The surface this binder covers on the probable L-asparaginase (ansA) of Deinococcus radiodurans combines a proline-containing loop, two neighboring helices and the tail of the chain. It offers nonpolar side chains, backbone groups and several charged residues. The binder is a helical miniprotein of 80 residues.

Target sequence: MPASLPRLALIHTGGTIASRPSPDGRGLTPQTPPALPGLEGVQVSEHQPFNLPSPHVTPAHMQQLAHLIEQLAGGHDAVVVTHGTDTLEETAFFLHLCLPAGLPVVLTGSMRHAEEVSWDGPGNLLDAAQVALCPQTAGRGPLVVFGGDIFDARTVTKVHTSAVDAFGGYPGPIGRIDRTAAGPQVHYFARPEPRPTFRPVTLERRVEILYAYAGWQGEGYAGALERADGLVIAALGTGNLPPELLPLIAATDKPVVLATRTHAGPILPVYGYAGGGATLVEAGAIPASFLNAHKARLLLLVLLNLGASREDIRRVFTQGVF

Starting binder: SDETLRRLIWEAYFLIFEALELLLKGDPQTAIKMLQEALDTAQDAISEAEELGNPELILYAEALVDVAQELLEEARQRLE

Structure prediction before any mutation:
Amino acid sequence: MPASLPRLALIHTGGTIASRPSPDGRGLTPQTPPALPGLEGVQVSEHQPFNLPSPHVTPAHMQQLAHLIEQLAGGHDAVVVTHGTDTLEETAFFLHLCLPAGLPVVLTGSMRHAEEVSWDGPGNLLDAAQVALCPQTAGRGPLVVFGGDIFDARTVTKVHTSAVDAFGGYPGPIGRIDRTAAGPQVHYFARPEPRPTFRPVTLERRVEILYAYAGWQGEGYAGALERADGLVIAALGTGNLPPELLPLIAATDKPVVLATRTHAGPILPVYGYAGGGATLVEAGAIPASFLNAHKARLLLLVLLNLGASREDIRRVFTQGVF
Amino acid sequence: SDETLRRLIWEAYFLIFEALELLLKGDPQTAIKMLQEALDTAQDAISEAEELGNPELILYAEALVDVAQELLEEARQRLE
Repeated sequence: MPASLPRLALIHTGGTIASRPSPDGRGLTPQTPPALPGLEGVQVSEHQPFNLPSPHVTPAHMQQLAHLIEQLAGGHDAVVVTHGTDTLEETAFFLHLCLPAGLPVVLTGSMRHAEEVSWDGPGNLLDAAQVALCPQTAGRGPLVVFGGDIFDARTVTKVHTSAVDAFGGYPGPIGRIDRTAAGPQVHYFARPEPRPTFRPVTLERRVEILYAYAGWQGEGYAGALERADGLVIAALGTGNLPPELLPLIAATDKPVVLATRTHAGPILPVYGYAGGGATLVEAGAIPASFLNAHKARLLLLVLLNLGASREDIRRVFTQGVF
Repeated sequence: SDETLRRLIWEAYFLIFEALELLLKGDPQTAIKMLQEALDTAQDAISEAEELGNPELILYAEALVDVAQELLEEARQRLE
């Protein structure tokens, strides 16, 4: 067993980085996984638990990926995951919640495919591998590397539909990788933040998302609440809703989490009018802190599957203990 | 009971998180006390889960024990 070289597990899951134009002219389809660009002095093992466009990825697929990563931990120094960009941030956040600390895990993808001029796949993949193997990455949990930026899984989001630098988020990257004459340089702007993780066995609970808009009177709320074990509402601004939602939220013991439809910023429950965020929290709504709606949904899903009480759920969200 | 099991698990979880904050602030002595309590609480959760036959929460409580033990070792090293 040649144990002198670093050992990298490369896990392919699909996406544009693994896609090519289909022969029938119907657009991009998942194909052969991308090859890792020349990364000398590293033993690479390759794995493909599934090969999906990211809109087809589910929390069950994310859990399957987490189990594979745990199985690989004893034989590897780092993991890189290639993933389609539409749900990459959700997979990254699920892994942040559910993987044990210690093993570096870096997710990446591409905005362009291999037949495009200046496609971004090789650069992102090489950057991800070099970040994953960097000693300073240890203890940080799963990261997203894209366009030379290193992102925390809790805050990263896709902020543009087509730009090559499509990833951002509030408050922004936590580090960078740059290439120099002396080789790649990885710089982190913050220290690692250790945390306990969650270990759900099943993901049978249901969480639905509702989207607030001007003139919304709560259409769909009753049906969503009936089907689900908890709700997330992408609310207005700092966490405000039309007044019709206030009595509806007050009437349920199921958790209702307030995220914002605004692209950046925390929930700040300061408005006292009917449906203002202060009134919603008083009625039992749970502020999502800095999490966007789809990440708040994943956290709520995990907590419900672990049998957390409504009060424990509130503590996790409001104290940021994830 | 199931309520008791879930209370033990979440109590242990929050104790570990508070201890992590204390380690970050440079107070390993207080963190050790909280981690010892977290370890004891998670061990009680394992026993309760085994009695009730809840394999999902056994696995989670065992993960909490592992984390608490790793952090105890780290905290003790910081005192030296």

All structures and outcomes here are predictions, with no affinity measurements behind them. Each step makes substitutions in the best binder so far, called the reference, and is compared with it.

## Step 1: Y13L

Q: The starting binder has no reliably modelled pose, so the contacts of its Y13, in helix 1, are unknown. What does Y13L do?

A: It is expected to reduce affinity, and the start remains the reference. Leucine removes both ring and hydroxyl, but the pose is still uncertain and offers no explanation.

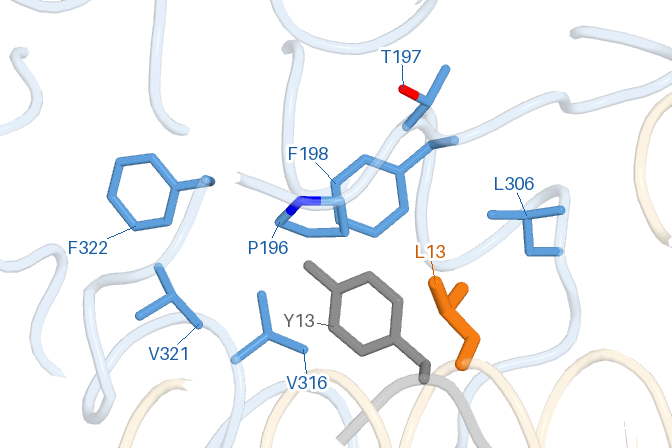
Y13L is shown with the old side chain in gray, the new in orange and target residues, including P196, F198 and V321, in blue. Only one of the repeated predictions is pictured each time, with dashes for its possible hydrogen bonds; a bond that most other predictions lack is treated as absent in the text.

## Step 2: R6Q

Q: Binder R6, also in helix 1, likewise has no known partners. How does R6Q fare?

A: Reduced affinity is expected, so arginine stays. Glutamine removes a positive charge, but without a dependable pose the loss cannot be traced to a contact.

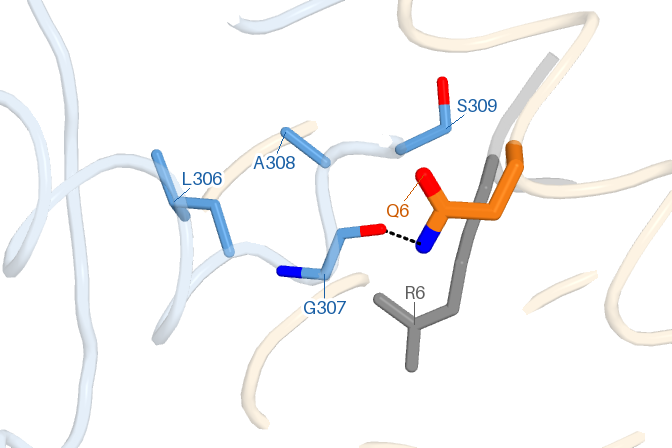
R6Q appears with target L306, G307, A308 and S309.

## Step 3: Y13M

Q: What if Y13M replaces the binder's tyrosine, its contacts still unknown, with a flexible, nonpolar chain?

A: This is expected to reduce affinity and is set aside. The binder's placement remains unresolved. Methionine, like leucine, lacks an aromatic ring, which may matter here.

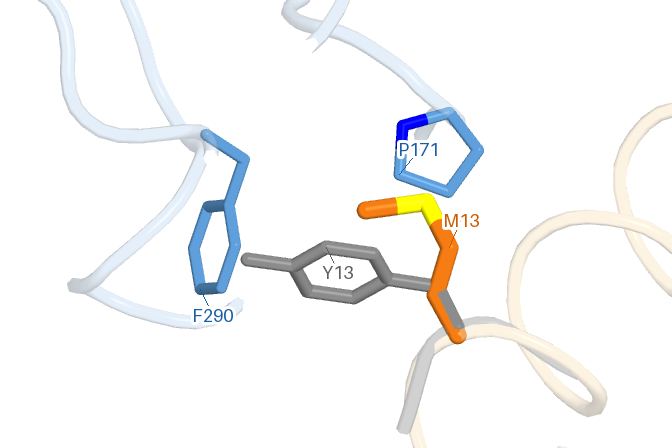
Y13M is shown with target P171 and F290, the old binder laid onto the new pose.

## Step 4: Y13F

Q: Y13F keeps the ring of that same tyrosine and removes its hydroxyl. What follows?

A: The substitution is expected to enhance affinity greatly, and this variant becomes the reference. The binder now adopts a credible pose, with F13 against target P196, F198 and V321. A plain aromatic ring probably suits these nonpolar neighbors, with no hydroxyl needing a polar partner.

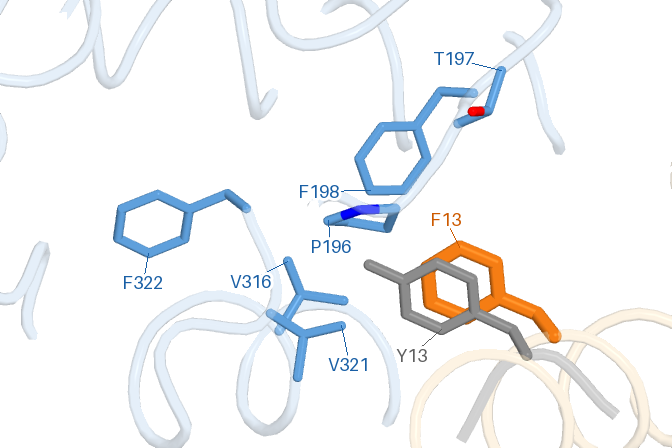
Y13F appears with target residues including P196, F198 and V321.

## Step 5: A63Y

Q: Binder A63, in helix 3, rests against target R199. What is the effect of enlarging it with A63Y?

A: A large reduction in affinity is expected, and the reference is unchanged. The variant can no longer be placed reliably, so its contacts cannot tell us why.

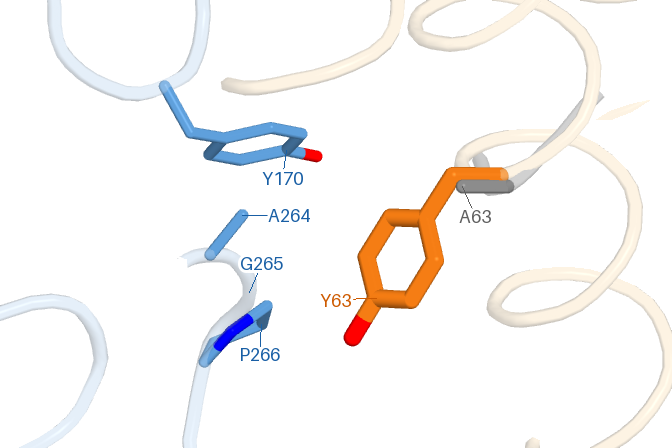
A63Y is shown with target Y170, A264, G265 and P266, the old binder laid onto the new pose.

## Step 6: W10F

Q: Binder W10, in helix 1, touches target F198, L303, L306, A308 and D312 and hydrogen-bonds to the L306 backbone. What does W10F do?

A: It is expected to reduce affinity sharply, so W10 stays. The pose becomes uncertain. Phenylalanine is smaller and lacks the indole NH, so it probably gives up both packing and the hydrogen bond.

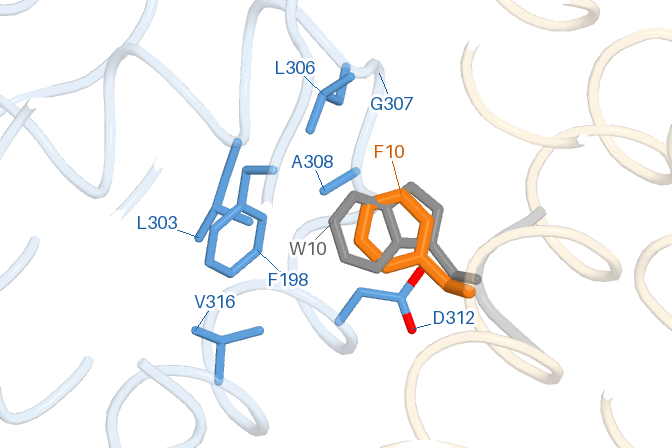
W10F appears with target residues including F198, L303, L306 and A308.

## Step 7: F13Y and A63Y

Q: Binder F13 lies against target P196, F198 and V321, and binder A63 against target R199. What happens with F13Y and A63Y together?

A: Predicted affinity is about unchanged, and the reference keeps F13 and A63. Y13 retains the packing and hydrogen-bonds to the target's V321 backbone, while Y63 touches R199 and hydrogen-bonds to target T197. Along the target loop, binder I16 and L20 gain contacts as F17 and L24 lose some.

Either tyrosine without the other fares far worse than this reference, so their effects do not simply add. Perhaps a small adjustment in fit lets both hydroxyls find partners.

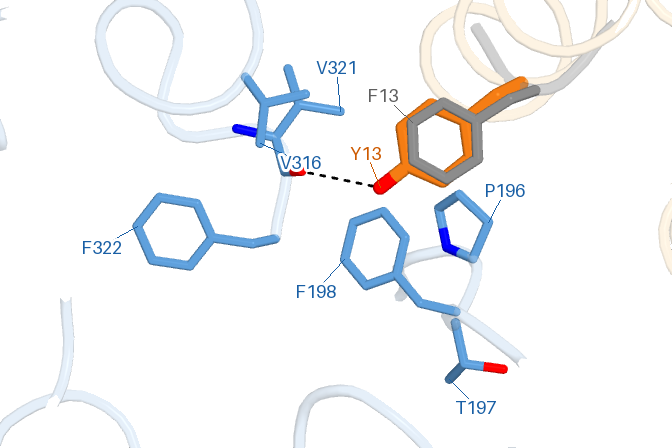
F13Y is shown with target residues including P196, F198 and V321.

## Step 8: A63W and V67M

Q: In helix 3, binder A63 touches target R199, while binder V67 makes no consistent target contact. How do A63W and V67M fare?

A: The pair is expected to enhance affinity, and both enter the reference. W63 lies against target T197 as well as R199, while M67 has no lasting partner. The broad indole plausibly helps by covering more of the loop, although its effect cannot be separated from that of M67.

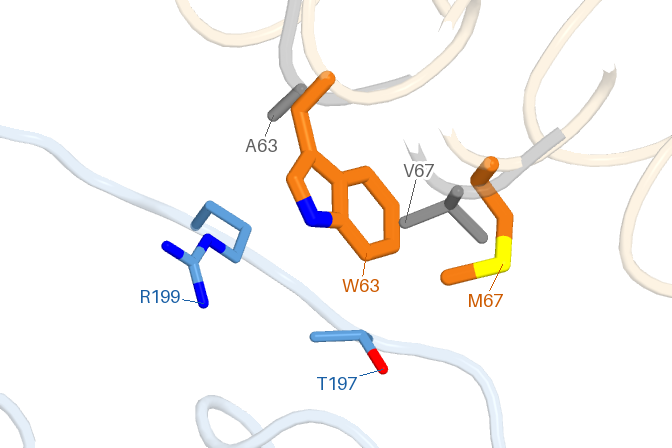
A63W and V67M appear with target T197 and R199.

## Step 9: F17W, L24D and L59E

Q: In binder helix 1, F17 touches target P194, P196 and V321, and L24 touches target E193 and P194. In helix 3, L59 meets target V201. What comes of F17W, L24D and L59E?

A: Enhanced affinity is expected, and all three are carried forward. W17 keeps the old partners and adds target R195. D24 retains only P194, E59 still meets V201, and binder F14 loses touch with target V321.

The larger ring may fit the loop better, and the new carboxylates may suit its arginine-rich surroundings. No single substitution can be given the credit.

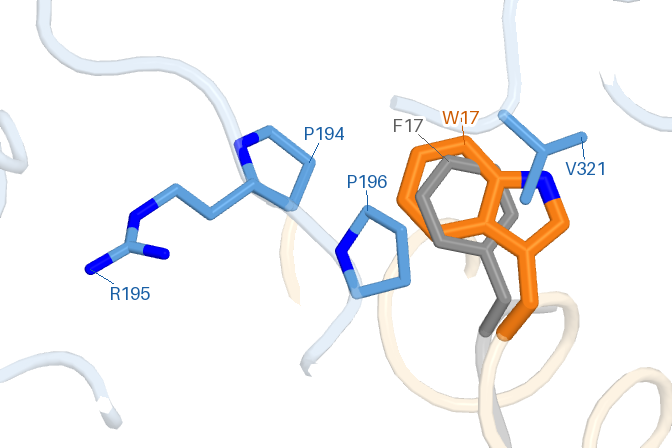
F17W is shown with target P194, R195, P196 and V321.

## Step 10: W10V

Q: Binder W10 still sits among target F198, L303, L306, A308 and D312. What happens when W10V puts a small, branched side chain there?

A: It is expected to reduce affinity greatly and is not kept. Valine reaches only A308 and loses the backbone hydrogen bond. Other contacts rearrange, including a new salt bridge from binder R7 to target D312, but these apparently cannot make up for an underfilled pocket.

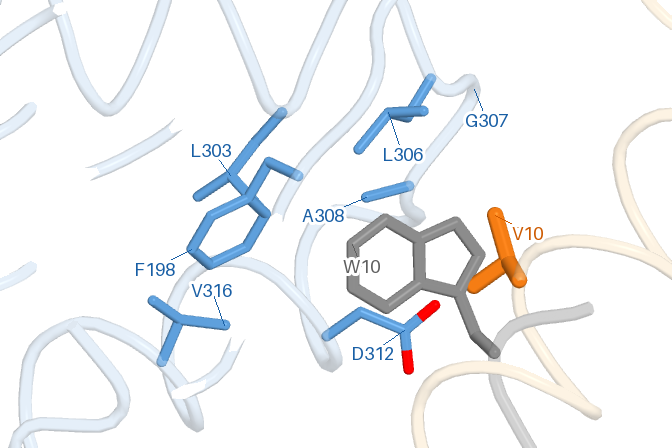
W10V appears with target residues including F198, L306, A308 and D312.

## Step 11: W10R, E59H and Y60M

Q: Binder W10 fills that pocket, and E59 touches target V201. Binder Y60, in helix 3, contacts target F198, R199 and L306 and hydrogen-bonds to the T197 backbone. What do W10R, E59H and Y60M do?

A: Together they are expected to reduce affinity steeply, so the reference stands. The binder shifts, with R10 forming a salt bridge to target E311 and a hydrogen bond to S309. H59 keeps V201 and hydrogen-bonds to the R199 backbone, while M60 moves to target G307 and A308. Losing both aromatic side chains around F198 and L306 probably outweighs the new polar contacts, though the individual effects are unknown.

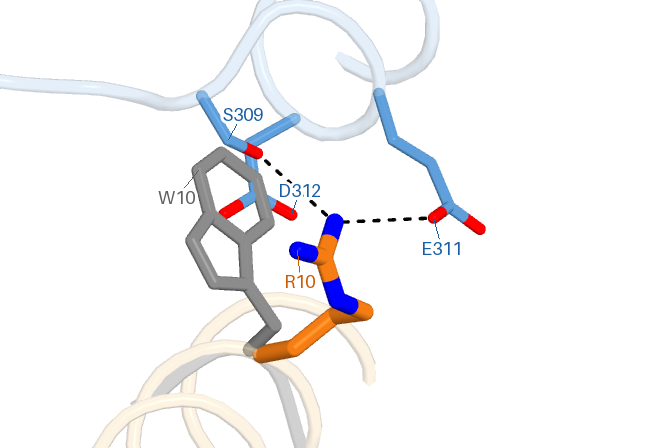
W10R is shown with target S309, E311 and D312, the old binder laid onto the new pose.

## Step 12: W10I and W17F

Q: Binder W10 occupies the pocket by target L306, and W17 spans target P194, R195, P196 and V321. How does the binder respond to W10I and W17F?

A: Greatly reduced affinity is expected, and neither is retained. No trustworthy pose emerges. The earlier substitutions at position 10 make isoleucine the likelier cause, especially as F17 is present in earlier well-defined complexes.

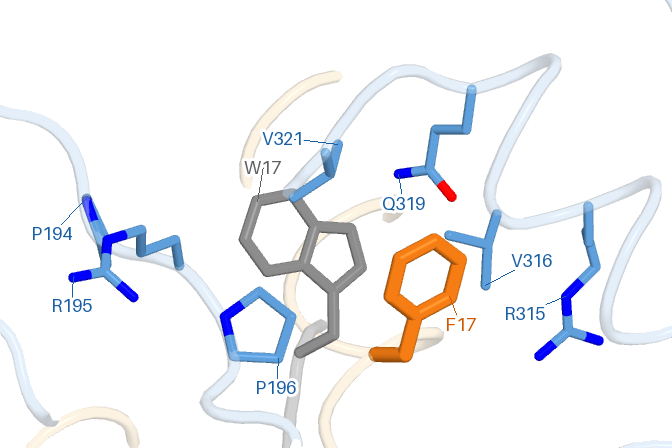
W17F appears with target residues including P194, R195, P196 and V321.

## Step 13: F13R, W17F and E59L

Q: Binder F13 and W17 share target P196 and V321, while E59 meets target V201. What is the result of F13R, W17F and E59L?

A: This set is expected to reduce affinity severely and is dropped. The pose is too uncertain to assign contacts. Placing charged arginine at a nonpolar patch is a plausible cause, but the other substitutions may contribute.

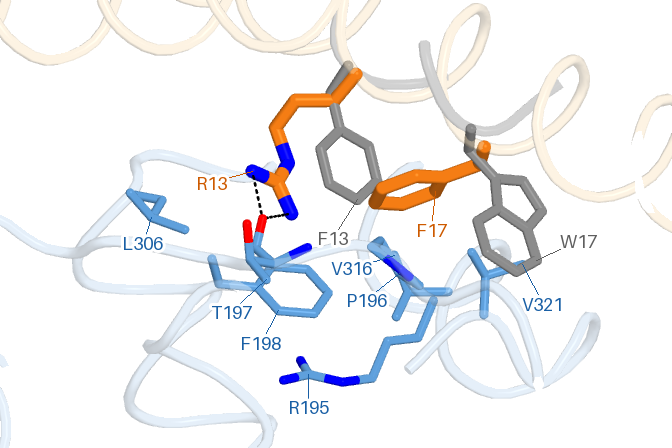
W17F and F13R are shown with target residues including R195, P196, F198 and V321.

## Step 14: W17Y and E59L

Q: Binder W17 covers target P194, R195, P196 and V321, and E59 touches target V201. What about W17Y with E59L?

A: Affinity is expected to stay much the same, and the reference is retained. Y17 keeps only P196 and V321, and L59 still touches V201. This suggests that both positions allow some variety, although opposing effects could cancel.

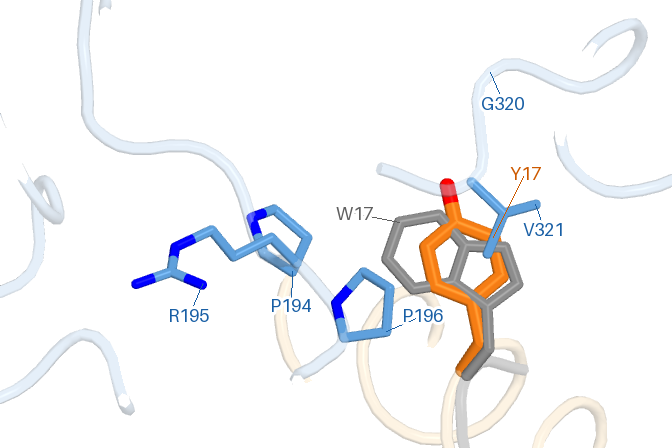
W17Y appears with target P194, R195, P196, G320 and V321.

## The resulting design

The best design overall is the reference from step 9, carrying Y13F, F17W, L24D, L59E, A63W and V67M. Together these are expected to enhance affinity greatly over the start.

Final binder: SDETLRRLIWEAFFLIWEALELLDKGDPQTAIKMLQEALDTAQDAISEAEELGNPELIEYAEWLVDMAQELLEEARQRLE

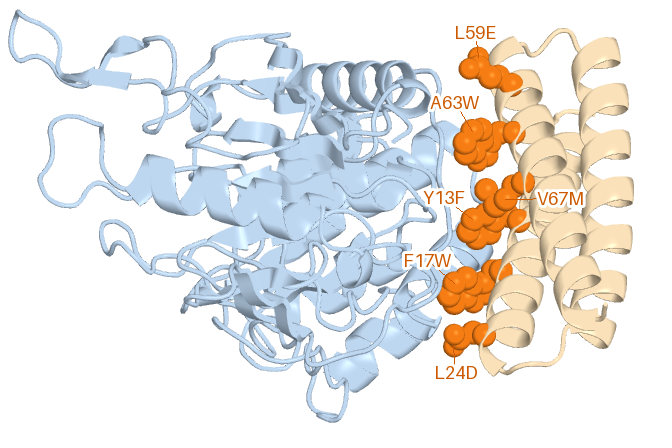
The final complex shows the target in pale blue and the binder in pale orange, with side chains that differ from the start as orange spheres.

## What the target wants

The predictions favor an aromatic face built from binder helices 1 and 3. The clearest preference is tryptophan at position 10, filling the pocket by target F198 and L303 and hydrogen-bonding to the L306 backbone. Position 13 favors phenylalanine against target P196, F198 and V321, while position 17 accepts several aromatic rings. Binder Y60 and W63 cover the target loop from T197 to R199, though neither is tested alone.

Around this core, binder F14 lies against target D312, R315 and V316, binder E18 forms a salt bridge with R315, and binder E56 hydrogen-bonds to target T202. Position 59 accepts glutamate or leucine.

The predictions argue against smaller or charged side chains at position 10, nonaromatic ones at 13, and tyrosine at only one of positions 13 and 63.